The target is an Rrf2 family protein from bacteria, and its sequence is MLSQTVGYAIRALTYLARMKDRPVLVREISEATNTPYAFLAKIINTLGRKQFVVTQRGIRGGISLARKPESITLCELCAALDDPLLNKRCILGMPDCSDKNGCPIHRFWKNHRKEEIEFLSKTTLADIATILDRQKRAQERKHKKNQ
The binder is a 94-residue minibinder, and the starting design reads DEDLEEVFEEFEKNFDSIGPEDAFDLLEEFLRRYRKVLKRNKKKKGKEAEKFKELAEEAQDQLVLMFYEKFADDGDDDEEPEEGLEIIEFYFNQ

Here is the predicted structure of the unmutated complex.
Amino acid sequence: MLSQTVGYAIRALTYLARMKDRPVLVREISEATNTPYAFLAKIINTLGRKQFVVTQRGIRGGISLARKPESITLCELCAALDDPLLNKRCILGMPDCSDKNGCPIHRFWKNHRKEEIEFLSKTTLADIATILDRQKRAQERKHKKNQ
Amino acid sequence: DEDLEEVFEEFEKNFDSIGPEDAFDLLEEFLRRYRKVLKRNKKKKGKEAEKFKELAEEAQDQLVLMFYEKFADDGDDDEEPEEGLEIIEFYFNQ
Repeated sequence: MLSQTVGYAIRALTYLARMKDRPVLVREISEATNTPYAFLAKIINTLGRKQFVVTQRGIRGGISLARKPESITLCELCAALDDPLLNKRCILGMPDCSDKNGCPIHRFWKNHRKEEIEFLSKTTLADIATILDRQKRAQERKHKKNQ
Repeated sequence: DEDLEEVFEEFEKNFDSIGPEDAFDLLEEFLRRYRKVLKRNKKKKGKEAEKFKELAEEAQDQLVLMFYEKFADDGDDDEEPEEGLEIIEFYFNQ
């Protein structure tokens, strides 16, 4: 399961993708995505240092995407934010977790992580935005039909 | 009489030239000056009040981000930026 930090980051970045024509305040993102302001500010700082966003200084500054949404994978975001999903440690906290120990729990989780990493590596921010748009339109058609 | 843009620009210039150990002192000086500007602007109405509100929100955002940036390479992670954030929010929510 993706961390809360990555979840908030995805919300923020997809919002910025929709606002591509102007810098956006952290407060605006916080309100639009229902994300805690303090936590979001911390996430934005990390994303800026990792070059996912650009922070423009000054009173009329703000946040904008540094890269096209098509070029940003979910795997990169997980890595940049140190998401535990990419951590190869034993799920039980045992030392020497490796293929050589013959542990069936290790083998199961290794294969499971491989599948998750493949998905995250192929899934971009643009793909997420498309999925969300399709879901929104489907909900709107369903709402219209029920009226 | 200082306006918010002048006070913030001076803060921004000075903030870039100092280390983390002086950041809270500079923040405190800025917030003192901001409070005077806020007091003068409480009587304003309509378009002028809206403009001041927008500038204040922009200033708050920038202060928060600048504090996170200043402390990011300290080796002691993000705990000290959180303290600055609390101070900034306290003054701007008055």

Rrf2 proteins are typically transcription regulators. The site combines a helical face (V26, R27, Y37, A38, A41, K42, I44, N45, R49) with a loop and strand region (L25, Q56 to I63). It is greasy in places, notably V26, I44 and I59, and carries positive charge at R27, K42, R49, R57 and R60. Structures and binding outcomes alike are computed here, and none has been measured.

In the starting design, helix 1 of the binder lies by the loop: F8 packs against G58 and I59, while E5, E12 and D16 pair with arginines. Helix 3 supplies most of the remaining contacts, from E58 to A72, and helix 4 adds D78 and L85. This design is the first template, and each candidate is compared with the template of the moment.

The first candidate carries D61Y and Y68W, both on helix 3. D61 packs on L25 and V26 and hydrogen-bonds to Y37 and to the backbone of V26 and R27; Y68 packs on A41, K42 and N45 and bonds to the backbone of A38. When both edits are put into the binder, predicted affinity for the target falls sharply, and the template stays. Neither new side chain is placed reliably. Tyrosine is larger than aspartate and uncharged, so it probably cannot replace D61's bonding, though Y68W may share the blame.

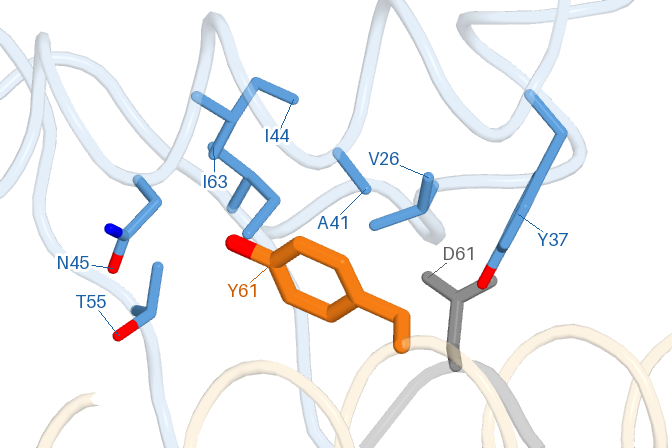
Edit D61Y beside V26, Y37 and A41 of the target, with the old side chain in gray, the new one in orange and target residues in blue. Only one of the repeated predictions is pictured each time, with dashes for its possible hydrogen bonds; the text counts only contacts that most of the models share.

The second candidate combines D61Y with V64W. V64, one helical turn from D61, packs on Y37. Regarding the target, this variant is predicted to be a far worse binder than the template, which is kept. Again the model gives no trustworthy position for either new residue. Tryptophan is much bulkier than valine and may crowd Y37, but D61Y is present too, so the two effects cannot be separated.

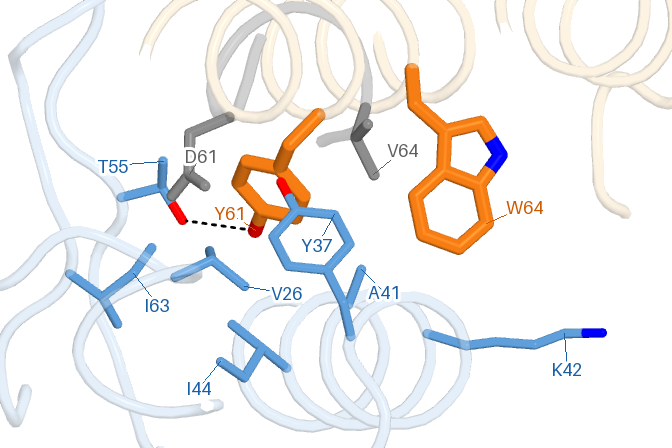
Edits D61Y and V64W, drawn with V26, Y37 and I44 of the target.

The third candidate carries Q62I and A72Y. Q62 hydrogen-bonds to the backbone of Q56 and G58 and packs on R57 and G58; A72, further along helix 3, rests on R49. It is the double variant whose binding is assessed here, and that binding is modelled as far weaker than the template's. The template is unchanged, and the new contacts cannot be read with confidence. Isoleucine's side chain cannot hydrogen-bond, a likely cost at position 62, although the larger Y72 is not excluded as a cause.

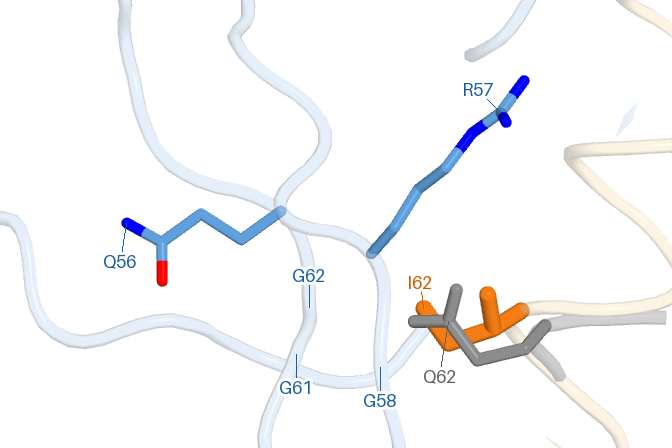
Edit Q62I near Q56, R57 and G58 of the target.

The fourth candidate pairs E12V with E57Q. E12 forms a salt bridge with R57, packs on it, and bonds to the backbone of G58; E57 has no steady target contact. When these edits enter the binder, predicted affinity holds about level, and the template is retained. V12 still packs on R57, and Q57 only grazes L25. Salt bridges from E5 to R60 and from D78 to K42 disappear, as does Q62's bond to Q56, while E9 gains packing on I59 and L65 on I63. The new greasy contacts perhaps offset the lost polar ones.

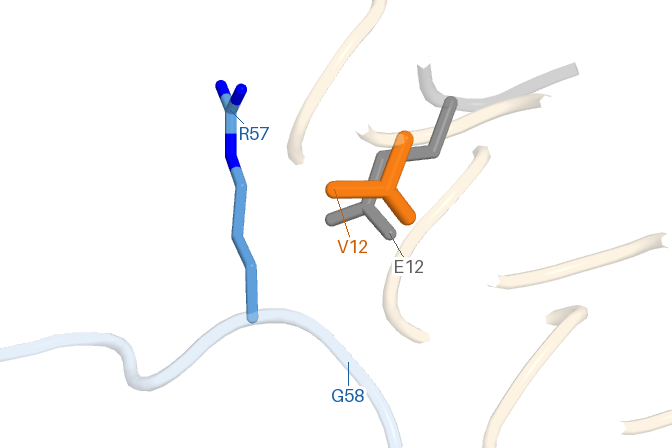
Edit E12V, shown with R57 and G58 of the target.

The fifth candidate carries E57D and D61F. E57 still lacks a steady partner, and D61 holds its bonds to Y37 and to the backbone of V26 and R27. Regarding the target, this variant is predicted to be a worse binder than the template, which therefore stands. Neither new side chain has a dependable position. Phenylalanine has no polar group to take over D61's hydrogen bonds, which is the likelier source of the loss, though E57D is not tested alone.

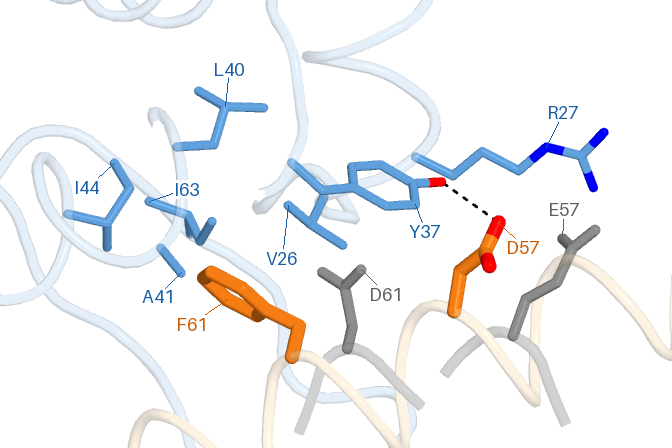
Edits E57D and D61F, with V26, R27 and Y37 of the target.

The sixth candidate carries E57M and Y68I. E57 makes no steady contact, while Y68 packs on A41, K42 and N45 and bonds to the backbone of A38. It is this variant whose binding is assessed next, and that binding is predicted to be far stronger than the template's; it becomes the new template. I68 keeps all three packing contacts without the hydrogen bond, and M57 lightly touches L25 and R27. E58 gains a bond to the backbone of R60, and E82 replaces D78 as the salt-bridge partner of K42, while L85 leaves A38. A compact greasy side chain probably suits position 68, but E57M may contribute.

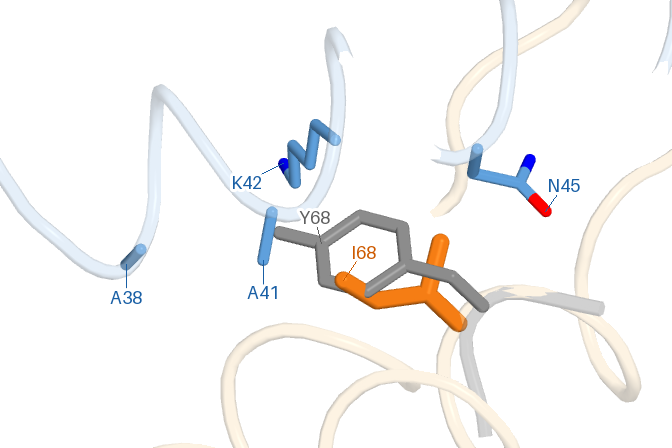
Edit Y68I against A38, A41, K42 and N45 of the target.

The seventh candidate, built on this new template, carries D16E and I68V. D16 forms a salt bridge with R57, and I68 packs on A41, K42 and N45. When the two edits are put into the binder, predicted affinity holds roughly steady, and the template is kept. V68 preserves all three contacts, whereas E16 has only a faint touch on R57. E12 loses its salt bridge with R57 and M66 its packing there, while L85 regains A38. Valine is greasy and branched like isoleucine, which may explain why it serves here.

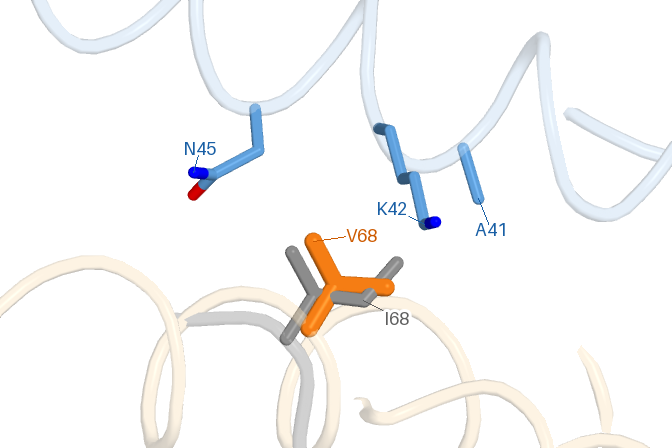
Edit I68V beside A41, K42 and N45 of the target.

The eighth candidate carries E58P and D61S. E58 packs on L25, I59 and R60 and bonds to the backbone of R60; D61 makes its usual contacts with L25, V26, R27 and Y37. Regarding the target, this variant is predicted to be a far worse binder than the template, which remains. The new side chains cannot be placed with confidence. Proline fits poorly within a helix, a plausible cause, but D61S also removes a charge and neither edit is isolated.

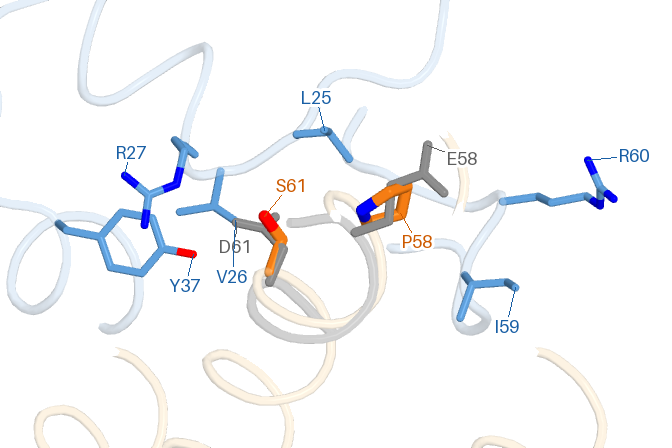
Edits E58P and D61S, with L25, Y37, I59 and R60 of the target.

The ninth candidate carries M66V and E82T. M66 packs on R57, and E82, on helix 4, forms a salt bridge with K42. It is the pair whose binding is assessed, and that binding is computed to be far weaker than the template's, so nothing is carried forward. The positions of V66 and T82 are too uncertain to interpret. Threonine has no charge with which to pair with K42, which may matter, though the shorter V66 could matter as well.

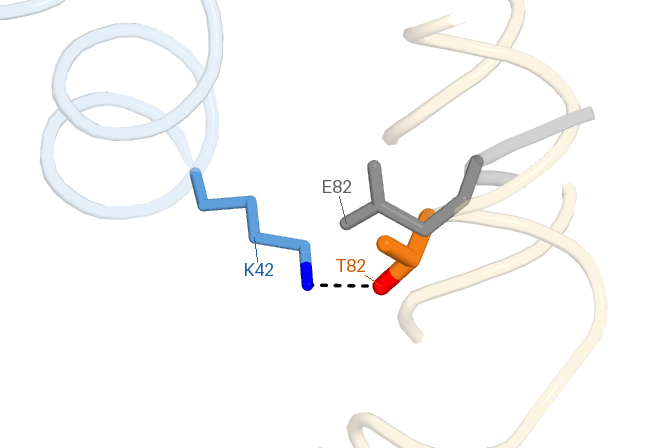
Edit E82T near K42 of the target.

The tenth candidate carries D61E and E82Q. D61 bonds to Y37 and to the backbone of V26 and R27, and E82 pairs with K42. When both edits are made, predicted affinity falls steeply, and the template stays. E61 still packs on L25 and V26 and keeps both backbone bonds, but loses Y37; Q82 has no steady contact. E12 loses its bond to G58 and M66 its packing on R57, while L4 and L55 gain I59. The uncharged Q82 cannot form a salt bridge, and this or the longer E61 may underlie the drop.

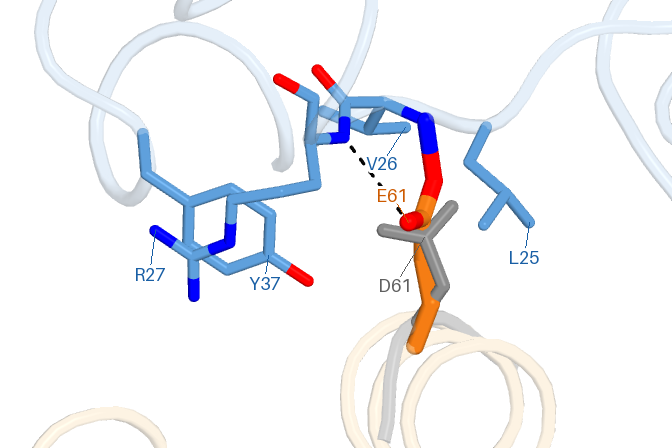
Edit D61E with L25, V26, R27 and Y37 of the target.

The eleventh candidate carries E12D and D16N. Both original residues form salt bridges with R57, and E12 also packs on it and bonds to the backbone of G58. Regarding the target, this variant is predicted to be about as good a binder as the template, which is retained. D12 keeps the salt bridge but not the other contacts, and N16 hydrogen-bonds to R57. L55 now packs on I59, and E69 pairs with R49. Both new residues can still engage the arginine through polar groups, which probably limits the cost.

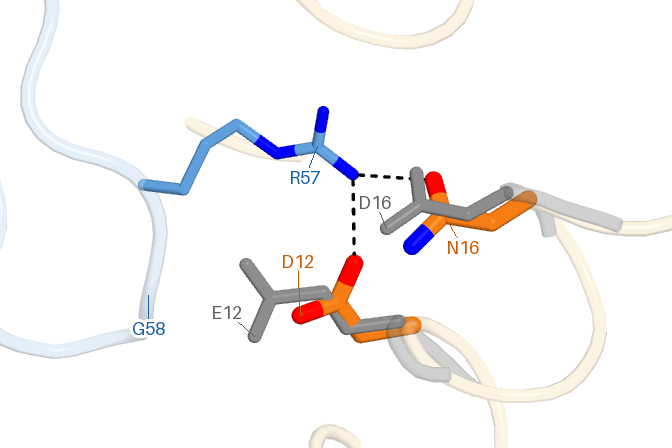
Edits E12D and D16N around R57 and G58 of the target.

The twelfth candidate carries F8E and E58K. F8 packs on G58 and I59, while E58 packs on L25, I59 and R60 and bonds to the backbone of R60. It is this variant whose binding is assessed, and that binding is predicted to be far weaker than the template's, which persists. No reliable new contacts are available. F8E swaps a greasy ring for a charge beside I59, and E58K brings positive charge near R60; either may be responsible.

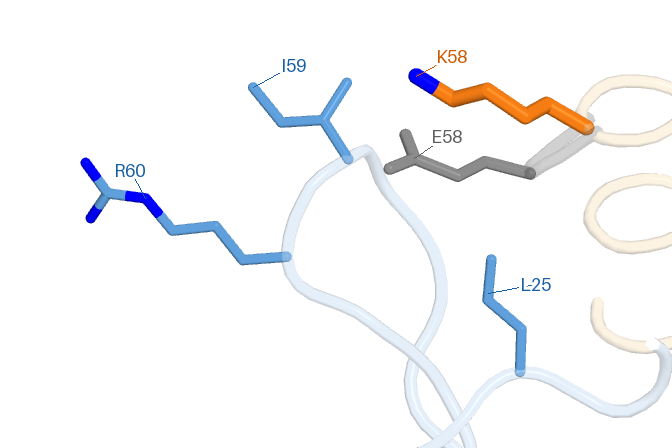
Edit E58K by L25, I59 and R60 of the target.

The thirteenth candidate carries E12D and D61F. E12 pairs with R57 and bonds to the backbone of G58; D61 bonds to Y37 and to the backbone of V26 and R27. When these edits are introduced, predicted affinity falls heavily, and the template is unchanged. Neither replacement is confidently positioned. Since E12D sits in the roughly neutral eleventh candidate, suspicion falls on D61F, whose side chain cannot hydrogen-bond.

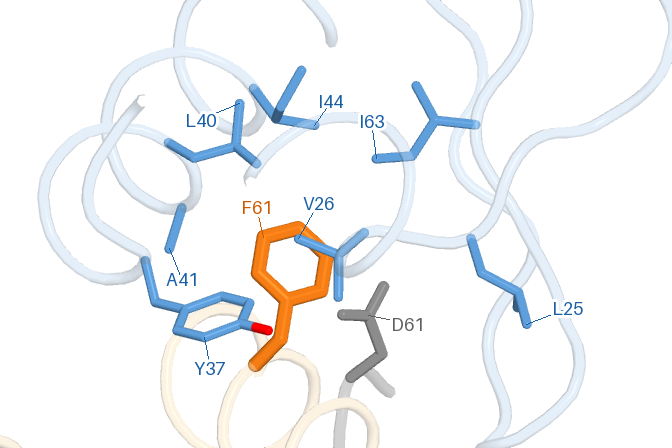
Edit D61F among V26, Y37 and I44 of the target.

The fourteenth candidate carries E58N and E82D. E58 packs on L25, I59 and R60 and bonds to the backbone of R60, while E82 forms a salt bridge with K42. Regarding the target, this variant is predicted to be a better binder than the template, and it takes over that role. N58 packs on L25 and I59 and bonds to the backbone of I59; D82 keeps the salt bridge. L4 and L55 now pack on I59, and L85 on A38. Asparagine stays polar without a charge, and aspartate preserves the charge at 82, but their separate contributions are unknown.

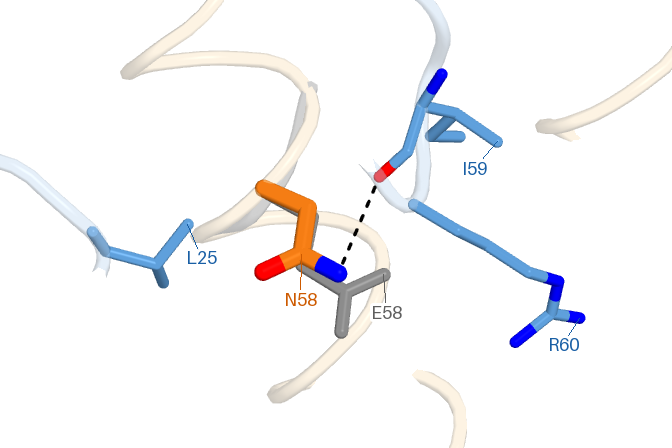
Edit E58N beside L25, I59 and R60 of the target.

The fifteenth candidate, on the updated template, carries E5D and L55I. E5 packs on I59 and pairs with R60, and L55 packs on I59. It is the double variant whose binding is assessed, and that binding is predicted to be weaker than the template's, which is kept. D5 and I55 both still pack on I59, but the salt bridge to R60 is gone. L4 leaves I59, F8 leaves G58 and E12 loses its bond to G58, while N58 gains one to the backbone of G61. The shorter aspartate may reach R60 less well, though L55I is not excluded.

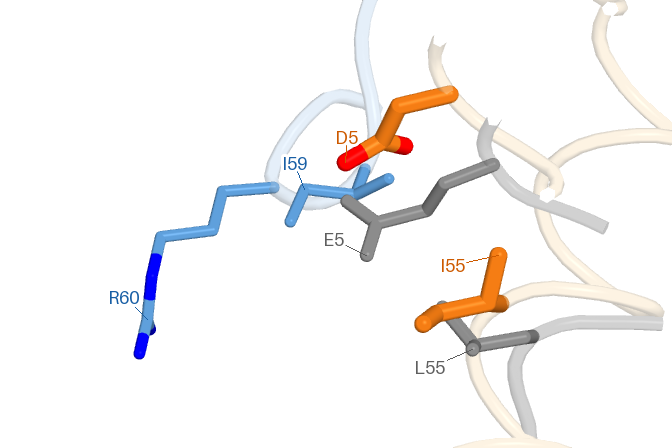
Edits E5D and L55I with I59 and R60 of the target.

The sixteenth candidate carries E12H and Q62M. E12 forms a salt bridge with R57 and bonds to the backbone of G58; Q62 bonds to the backbone of Q56 and packs on G58. When both edits are put into the binder, predicted affinity falls, and the template stands. H12 hydrogen-bonds to R57 and packs on it, while M62 packs on G61 instead. M66 loses R57, and L55 gains R60. Methionine offers no strong hydrogen-bonding group to replace glutamine's, a probable cost, but E12H is a possible contributor.

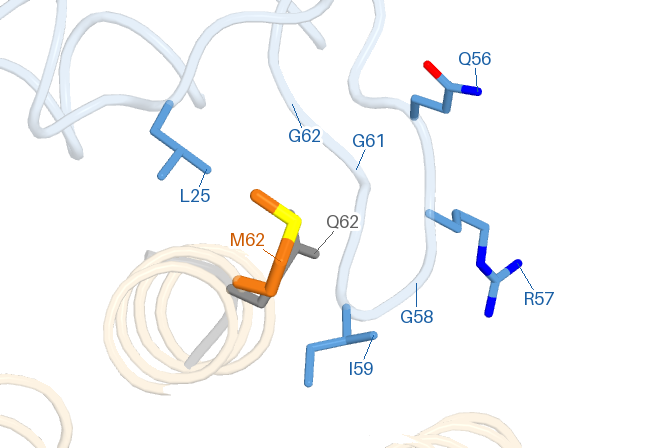
Edit Q62M near Q56, G58 and G61 of the target.

The best design overall is therefore the fourteenth candidate, which differs from the start by E57M, E58N, Y68I and E82D. It is predicted to bind far better than the starting design, and its interface is modelled with confidence. Its sequence is DEDLEEVFEEFEKNFDSIGPEDAFDLLEEFLRRYRKVLKRNKKKKGKEAEKFKELAMNAQDQLVLMFIEKFADDGDDDEEPDEGLEIIEFYFNQ

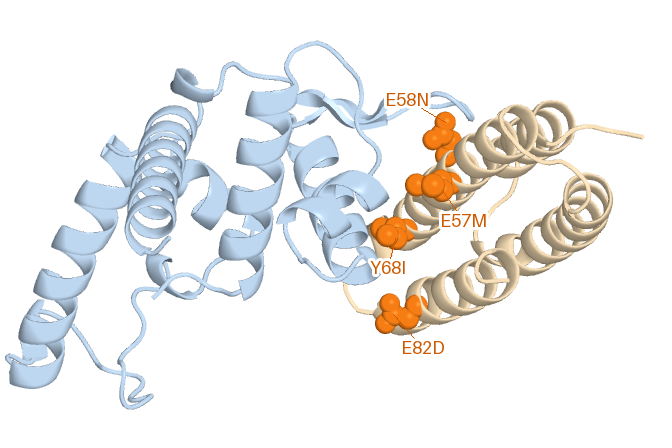
The final complex, with the target in pale blue, the binder in pale orange and the edited side chains E57M, E58N, Y68I and E82D as orange spheres.

Taken together, the predictions favor a binder whose helix 3 carries the core of the interface. Position 61 calls for aspartate: tyrosine, phenylalanine, serine and glutamate all appear only in weaker candidates, though always beside another edit. Position 68 favors a compact, branched greasy residue against A41, K42 and N45, with isoleucine and valine about equal. Position 62 seems to want a side chain that can hydrogen-bond, since isoleucine and methionine both accompany losses. At 58, asparagine is favored, while proline and lysine are best avoided. On helix 4, an acid at 82 is advisable opposite K42, as both uncharged replacements coincide with large losses. On helix 1, the predictions suggest keeping the ring of F8 by I59 and the glutamate at 5 near R60, with less certainty. Positions 12 and 16 face R57 and tolerate some change, so they are safer places to vary than position 61.